User: My target is a cupin from Rhizobiaceae, possibly a single domain of the protein: MLDADRPTSLRSETLLQSGTSWDGTVCKSYPDGMPEMSLLKITVPANTELPWHDHQMPCAAYVLEGEITIEKQTGEKKMFGKGQGFLEVVETVHRGVTGAMPVELIVFYAGVKDMSLLRARTIEAEAGLR

My starting binder is an antibody Fv: VH: QVQLQESGPGLVKPSETLSLTCTVSGFSLRTDNVHWVRQAPGKGLEWLGVIHGGELPLYNTPFTSRLTISVDTSKNQFSLKLSSVTAADTAVYYCARDLDWAFDHWGQGTLVTVSS VL: EIVLTQSPDFQSVTPKEKVTITCRASQSVRDRLHWYQQKPDQSPKLLIKHATELESGIPSRFSGSGSGTDFTLTINSLEAEDAATYYCQQTNAMPLTFGQGTKLEIK

A model of the two together, with the target as the first chain:
């Protein structure tokens, strides 16, 4: 039986508050249009290199379990593990990579009606940037 | 109700491209994972690939050079194209949706025979 | 890639008996293992997800156990309609893989 004379208090913890993405870039404004927010729970298996893609809207992510490395086509990358929140790059080609551990993420997309949550991209269109 | 249904030609000539379409309802191709799985006659199940969010395909290693999975969200359809087919590609082809990577809904399957 | 080895490959079974089918992974898949039933000329049907969770609409005579590398599907009181091929599948690591299958036939 729990001790009745030890009440729990309301606590809050900031996991992410930022106007810059994980790479230090200042984020653009939210897209114009009728809002359609998306909140996804995404599990990425181990040993996965997701295809290169971008997002046309701000995305906030939180790592529930495991770890994921996010990398840009320029080679800049950062790893995020359990308990970390981050703001994804916007209109910037990137991908997620997992090693020996799967990752579980909650991802919020600040999108608009009829906008795809992501767009596949190829690095051949940016051949001079490598 | 979640439903998936495969369609396409049942006979494909060697060296040509096998093309299949899966028509879906009851869930969103914009957010969900959809898969192609095949089963050669009398054999087990073989995972071919997945497409996430209508945009991000991942393919099983033997198929990376021949397989394309794509989505048309406006038609509630996703597609498989497998180039340069041989008799070894004769199989029943299934489409499936996952919920947290468990394939909880499958199409009925369509047999594709590769023969001259 | 992760190889799943099922045992037995084939079993002739009697109604009302308890049947167990095993799946061994070549490396840990945690709880990311699923079981499917496939009857002749039908698509696979999800029975157990995440090693132990019974899928909605599946009879309670089916159960799953195990974690890591060793997993078991149990049918506690076999019914004639359970004659089928059973597959395990891992989704812990790419590429996704299936076991080779276990065929159950009624005596």
């Amino acid at each position: 039986m729990l001790d009745a004379d030890r009440p729990t208090s309301l606590r809050s913890e900031t996991l992410l508050q930022s106007g810059t993405s994980w790479d230090g870039t200042v984020c653009k404004s939210y897209p114009d249009g009728m809002p359609e927010m998306s909140l996804l729970k995404i599990t990425v298996p181990a040993n996965t290199e997701l295809p290169w893609h971008d997002h046309q809207m701000p995305c906030a992510a939180y790592v529930l379990e495991g770890e994921i490395t996010i990398e840009k086509q320029t080679g800049e990358k950062k790893m995020f593990g359990k308990g970390q929140g981050f703001l994804e790059v916007v209109e910037t080609v990137h991908r997620g990579v997992t090693g020996a551990m799967p990752v579980e993420l909650i991802v919020f997309y600040a999108g608009v009606k009829d906008m795809s949550l992501l767009r596949a991209r190829t690095i051949e269109a940016e051949a001079g940037l490598r | 109700q979640v439903q998936l249904q495969e369609s396409g030609p049942g006979l494909v000539k060697p060296s040509e491209t096998l093309s299949l379409t899966c028509t879906v309802s009851g869930f969103s191709l914009r957010t969900d994972n959809v898969h192609w799985v095949r089963q050669a006659p009398g054999k087990g199940l073989e995972w071919l690939g997945v497409i996430h969010g209508g945009e991000l395909p991942l393919y099983n290693t033997p198929f990376t050079s021949r397989l394309t999975i794509s989505v048309d969200t406006s038609k509630n359809q996703f597609s498989l194209k497998l180039s340069s087919v041989t008799a070894a590609d004769t199989a029943v082809y299934y489409c499936a949706r996952d919920l947290d990577w468990a394939f909880d809904h499958w199409g009925q399957g369509t047999l594709v025979t590769v023969s001259s | 890639e992760i190889v799943l080895t099922q045992s037995p490959d084939f079993q002739s079974v009697t109604p009302k008996e308890k049947v167990t089918i095993t799946c061994r992974a070549s490396q840990s898949v945690r709880d990311r293992l699923h079981w499917y039933q496939q009857k002749p000329d039908q698509s696979p049907k999800l029975l157990i997800k995440h090693a132990t969770e019974l899928e909605s609409g599946i009879p309670s005579r089916f159960s799953g156990s195990g974690s890591g590398t060793d997993f078991t599907l149990t049918i506690n009181s076999l019914e004639a309609e359970d004659a089928a091929t059973y597959y395990c599948q891992q989704t812990n690591a790419m590429p996704l893989t299936f076991g080779q299958g276990t065929k159950l036939e009624i005596k």

What is its site?

Reply: The Fv is modelled against strand residues Thr43 and Glu104 and the loops spanning Pro45 to His53 and Met115 to Ala120. Target residues have no prefix, while H: and L: mark the antibody's heavy and light chains, each numbered sequentially. All structures and outcomes here are computed predictions, not experimental measurements.

User: What does H:Glu55Gln + H:Trp101Phe do?

Reply: The calculation disfavors it. H:Phe101 still rests on Thr43 and Pro45 but, lacking the indole NH, loses the hydrogen bond to the Thr43 backbone. H:Gln55 trades Arg119 packing for a hydrogen bond to the Leu118 backbone, and the Met115 and Leu40 contacts disappear. Either mutation could be responsible.

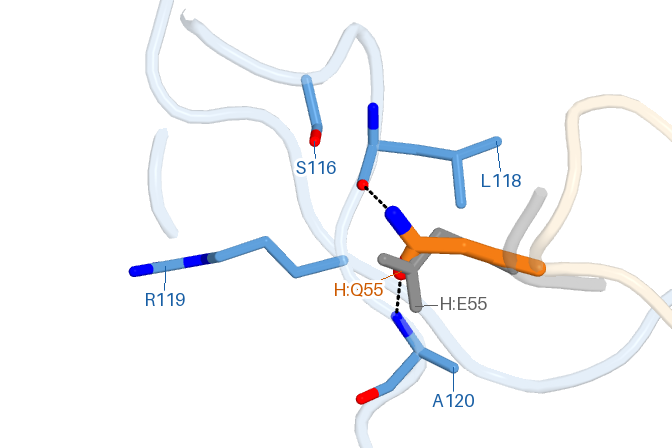
H:Glu55Gln near Leu118, Arg119 and Ala120, with the old side chain gray, the new one orange and target residues blue. These views use one predicted model apiece and draw its polar contacts as dashes; only those that persist from model to model count as bonds in the text.

User: And L:Ala93Ser?

Reply: It comes out about level with the parent, the best design so far, which stays. Both small side chains lie against Ala46, and the hydroxyl finds no target partner.

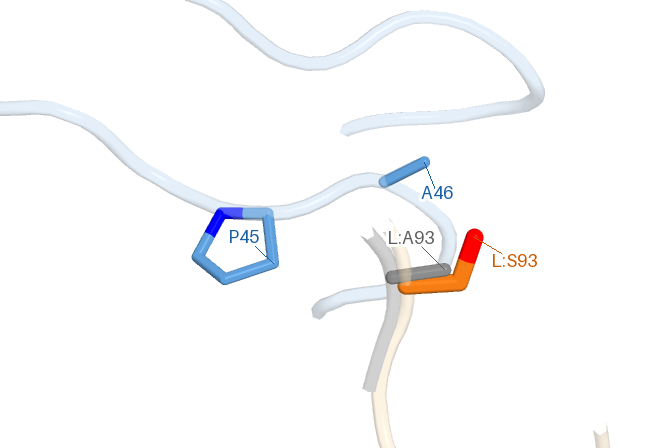
L:Ala93Ser beside Pro45 and Ala46.

User: What about H:Arg30Tyr + H:Trp101Pro?

Reply: This mutant is disfavored. H:Arg30 forms a salt bridge with Glu36 and a hydrogen bond to the Met115 backbone, while H:Trp101 holds Thr43 and Pro45. Neither replacement keeps a stable contact with the target.

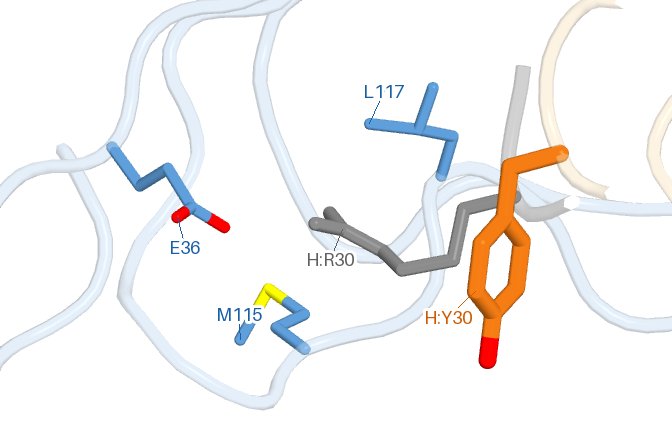
H:Arg30Tyr with Glu36, Met115 and Leu117.

User: How does H:Leu56Asp + H:Asp100Lys fare?

Reply: It is strongly disfavored. In the parent, H:Leu56 nestles among Pro51, His53 and Leu118, and H:Asp100 hydrogen-bonds to Thr43. A charge in that largely nonpolar patch is plausibly costly, but the mutant cannot be placed reliably, so its contacts are unknown.

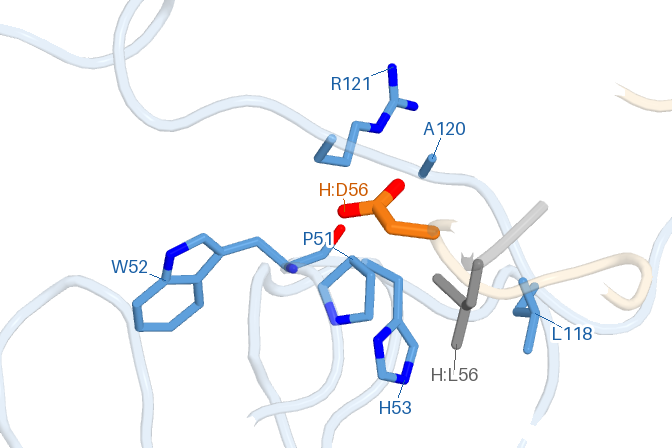
H:Leu56Asp overlaid on the parent's pose, near Pro51, His53 and Leu118.

User: H:Glu55Trp + H:Pro57Met?

Reply: The pair is disfavored. H:Trp55 leaves Arg119 and the Ala120 backbone to lie on Pro51, His53 and Leu118, while H:Met57, like proline, only grazes Pro51. The pose shifts, perhaps to fit the bulky ring, and CDR-H1 loses Glu36, Leu40 and Met115.

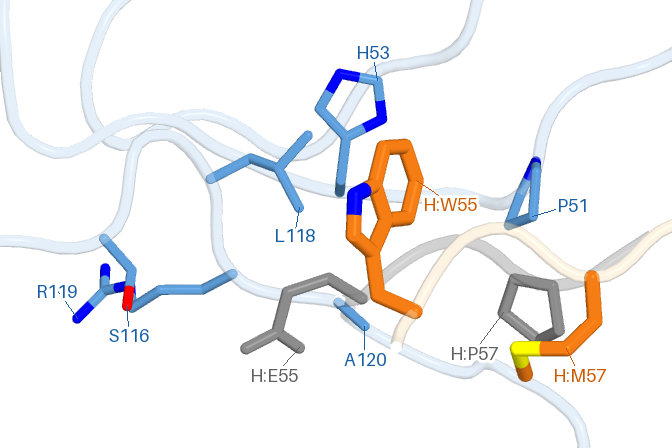
H:Glu55Trp + H:Pro57Met with Pro51, His53, Leu118 and Ala120.

User: What happens with H:Pro57Thr?

Reply: The calculation favors it, and it becomes the parent. Old and new residues alike just brush Pro51, and H:Leu58 stops packing there. These contacts do not explain the gain.

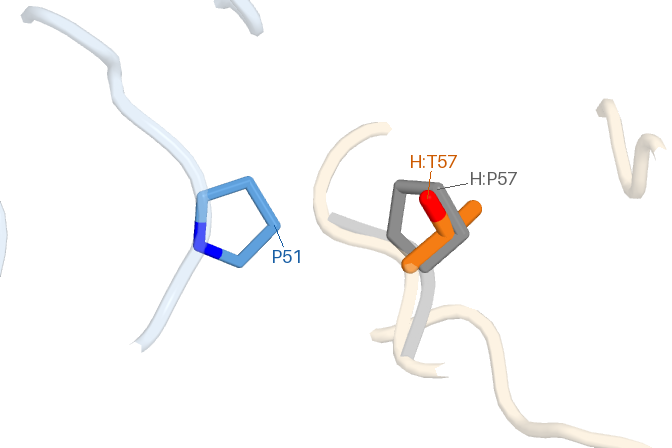
H:Pro57Thr beside Pro51.

User: And L:Arg32Tyr?

Reply: It is disfavored. In this parent's model, L:Arg32 only skims Thr43, whereas tyrosine leans on it and hydrogen-bonds to Glu104. The added contacts leave the setback unexplained.

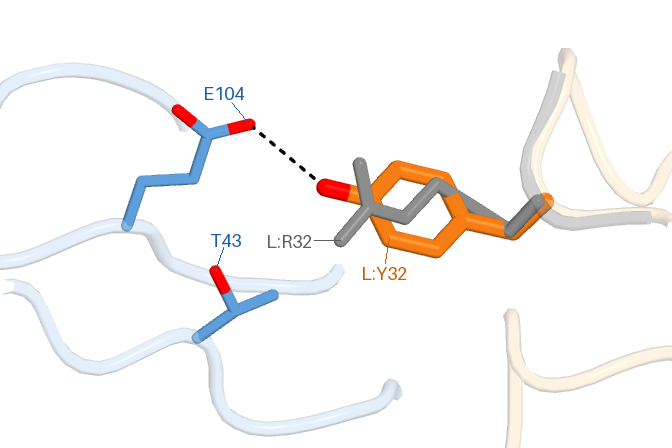
L:Arg32Tyr with Thr43 and Glu104.

User: What about L:Asn92Tyr?

Reply: This mutation is favored and carried forward. The backbone hydrogen bond with Ala46 survives, while tyrosine adds packing against Ala46 and Pro102 and a hydrogen bond to the Ala100 backbone. Its ring probably helps by spanning two target loops.

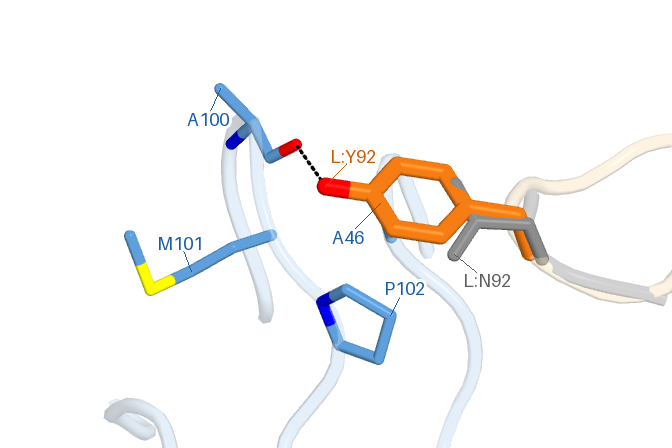
L:Asn92Tyr among Ala46, Ala100 and Pro102.

User: How does L:Arg32Tyr do on this parent?

Reply: Here it is about neutral and is not kept. The arginine now forms a salt bridge with Glu104, which tyrosine exchanges for a hydrogen bond plus Pro102 packing. A mutation's outcome can evidently depend on its background.

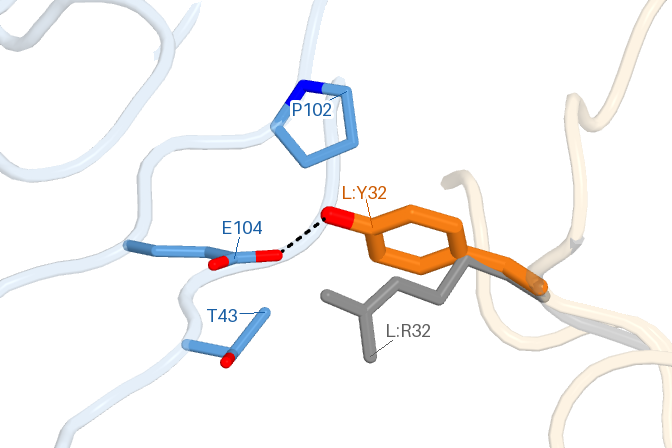
L:Arg32Tyr with Thr43, Pro102 and Glu104.

User: And L:Arg32Lys?

Reply: The calculation has no clear preference, so arginine stays. Lysine preserves both the positive charge and the Glu104 salt bridge.

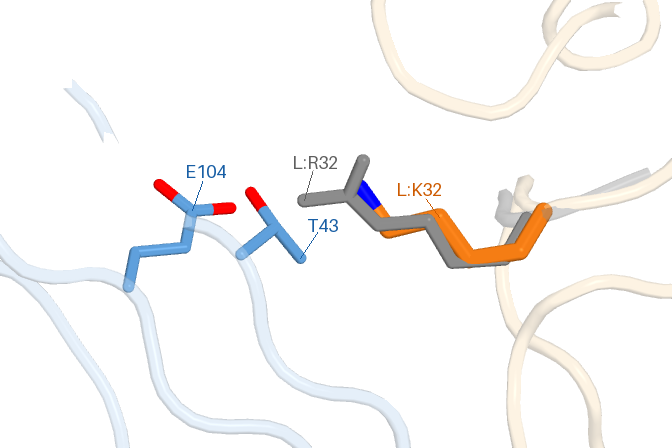
L:Arg32Lys near Thr43 and Glu104.

User: What does H:Trp101Thr + L:Met94Tyr do?

Reply: It is disfavored. The smaller H:Thr101 still touches Thr43 but loses the bond to its backbone and the Pro45 packing. L:Tyr94 stays against Pro45 and Thr48, yet its backbone no longer bonds to Ala46 or Asn47. Gains elsewhere, including a salt bridge from H:Asp100 to Lys41, apparently fail to compensate.

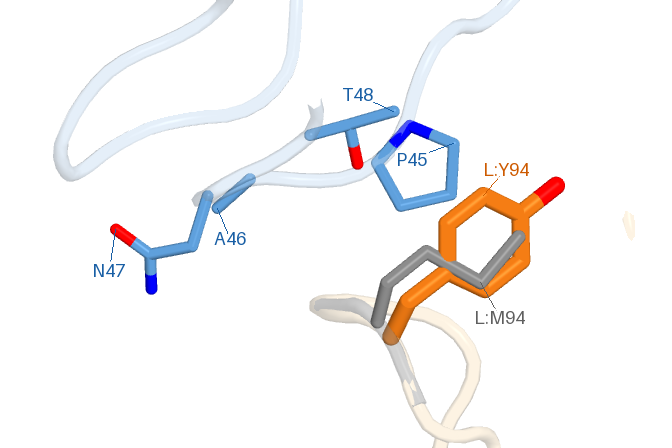
L:Met94Tyr along Pro45, Ala46, Asn47 and Thr48.

User: H:His52Ile + H:Gly53Leu?

Reply: The calculation favors this mutant, making it the parent. H:Leu53 reaches Leu118, where glycine has no lasting contact, and H:Ile52 grazes Leu50 rather than Leu118. H:Glu55 gains a salt bridge with Arg130 and H:Leu56 picks up Ala120, though H:Arg30 loses Glu36. Extra nonpolar packing may be the benefit, but neither mutation can be credited alone.

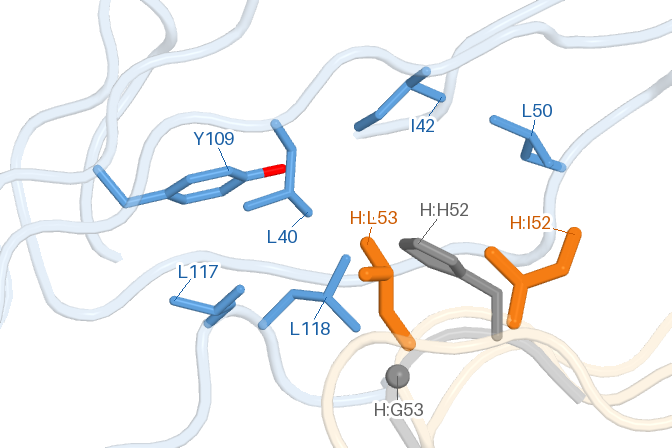
H:His52Ile + H:Gly53Leu with Leu40, Ile42, Leu50 and Leu118.

User: How about H:Leu53Tyr + H:Leu56Val?

Reply: That is heavily disfavored. H:Tyr53 keeps Leu118 and adds Leu40 and Ile42, but the shorter H:Val56 no longer reaches Ala120, and the Arg130 salt bridge goes. The ring might crowd the site, or valine might underfill its patch.

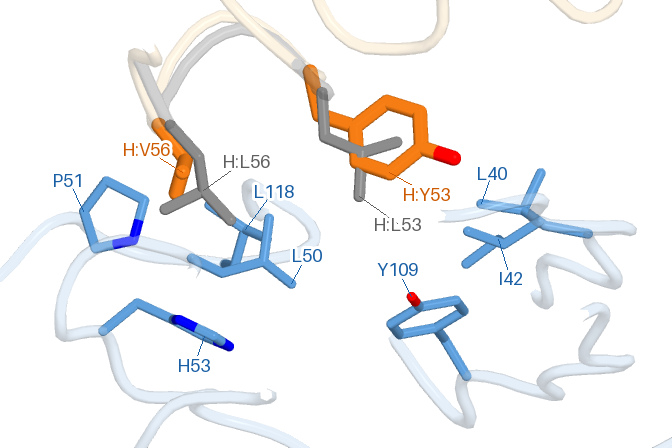
H:Leu53Tyr + H:Leu56Val with Leu40, Ile42, Pro51, His53 and Leu118.

User: And H:Thr57Pro + H:Leu99Asp?

Reply: It roughly ties with the parent, which stays. H:Pro57 brushes Pro51 as threonine does, and neither residue at H:99 engages the target steadily. H:Leu53 loses Leu118 and H:Glu55 loses its Arg130 salt bridge, without an evident net cost.

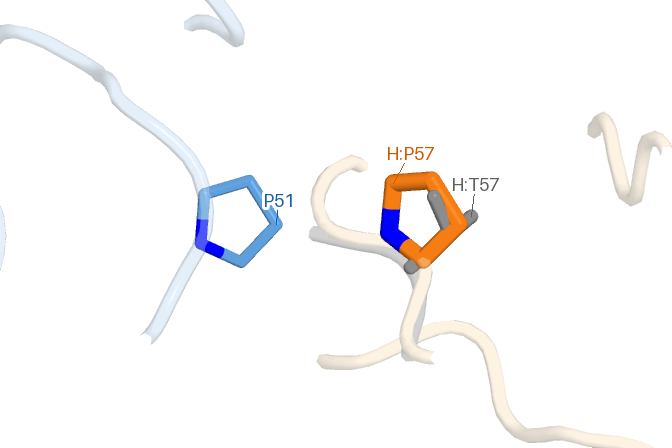
H:Thr57Pro beside Pro51.

User: What about the reversion L:Tyr92Asn?

Reply: It is neither favored nor disfavored, and tyrosine is retained. Asparagine gives up Ala46 packing but keeps the backbone bond and the Pro102 contact. Tyrosine lacks its Ala100 bond in this parent, which may be why it matters less here.

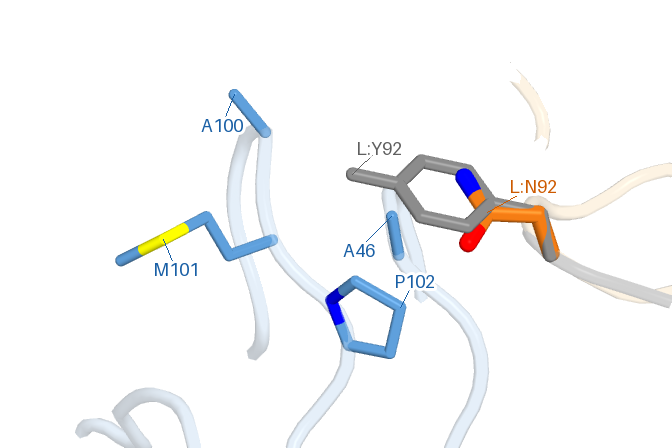
L:Tyr92Asn among Ala46, Ala100 and Pro102.

User: H:Leu56Phe + H:Asp100Leu?

Reply: The calculation disfavors it by a wide margin. H:Phe56 gains Leu50 but loses Ala120, the nonpolar H:Leu100 forfeits the Thr43 hydrogen bond, and the Arg130 salt bridge disappears. Poorer fit, lost polar bonds or both could account for it.

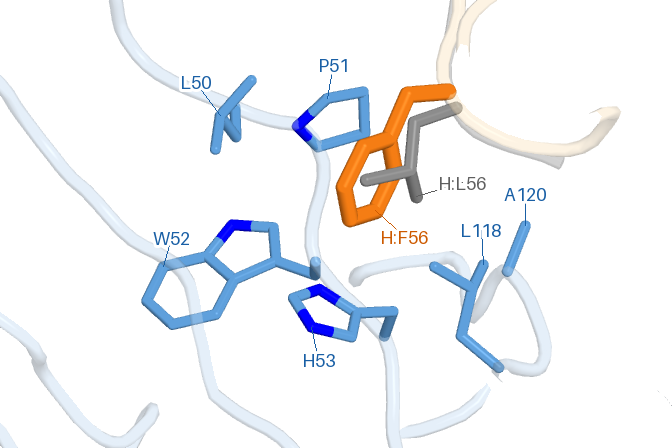
H:Leu56Phe with Leu50, Pro51, His53, Leu118 and Ala120.

User: And L:Thr91Ile?

Reply: The outcome is essentially unchanged, so it is not adopted. Both residues scarcely reach Pro45. H:Arg30 regains its Glu36 salt bridge with no apparent benefit.

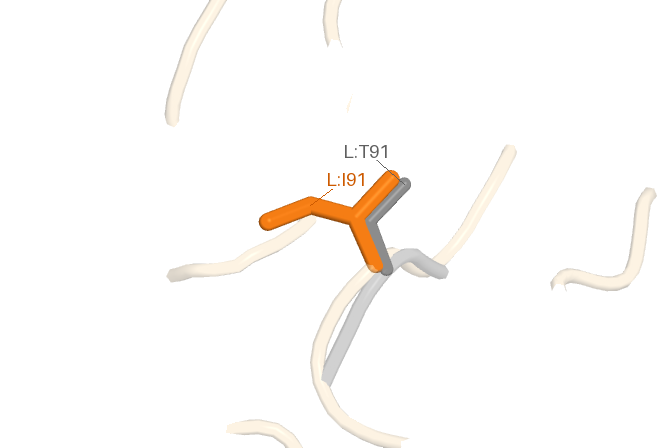
L:Thr91Ile, with no target residue near enough to draw.

User: Which design is best overall?

Reply: The one carrying H:His52Ile + H:Gly53Leu + H:Pro57Thr + L:Asn92Tyr. It is strongly favored over the start, and its interface is predicted with confidence.

Its sequence is: VH: QVQLQESGPGLVKPSETLSLTCTVSGFSLRTDNVHWVRQAPGKGLEWLGVIILGELTLYNTPFTSRLTISVDTSKNQFSLKLSSVTAADTAVYYCARDLDWAFDHWGQGTLVTVSS VL: EIVLTQSPDFQSVTPKEKVTITCRASQSVRDRLHWYQQKPDQSPKLLIKHATELESGIPSRFSGSGSGTDFTLTINSLEAEDAATYYCQQTYAMPLTFGQGTKLEIK

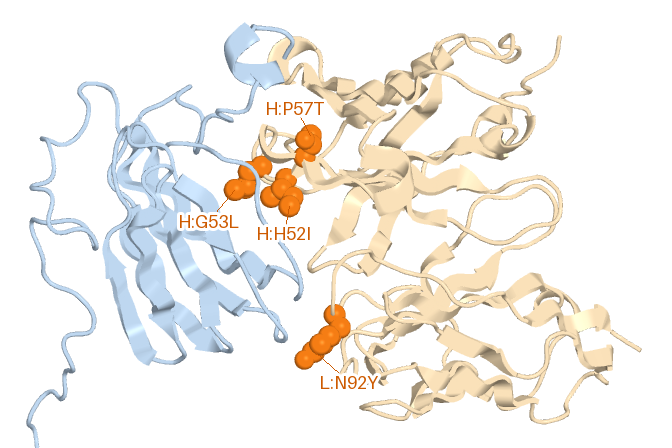
The final complex, with the target pale blue, the binder pale orange and side chains that differ from the start as orange spheres.

User: So what does this target want from a binder?

Reply: The predictions favor medium-sized aliphatic side chains in CDR-H2: H:Leu53 on Leu118, introduced together with H:Ile52; H:Leu56 among Pro51, His53, Leu118 and Ala120; and H:Leu58 on Thr48 and Leu50. Beside them, acidic H:Glu55 pairs with Arg130 and the Ala120 backbone.

They also favor keeping the hydrogen bonds from H:Asp100 and H:Trp101 to Thr43, and from the backbones of L:92 and L:Met94 to the Ala46 loop. Arginine or lysine at L:32 suits Glu104, and alanine or serine fits at L:93. L:Tyr92 and H:Thr57 help when introduced, but seem dispensable later.

Mutants that replace H:Leu56, H:Glu55 or H:Trp101 are all disfavored, most sharply for H:Leu56, as are those replacing H:Asp100, H:Arg30 or L:Met94. Each carries two mutations, so individual blame remains an inference. Avoid adding aromatic bulk just to gain contacts, especially where it costs existing hydrogen bonds or salt bridges.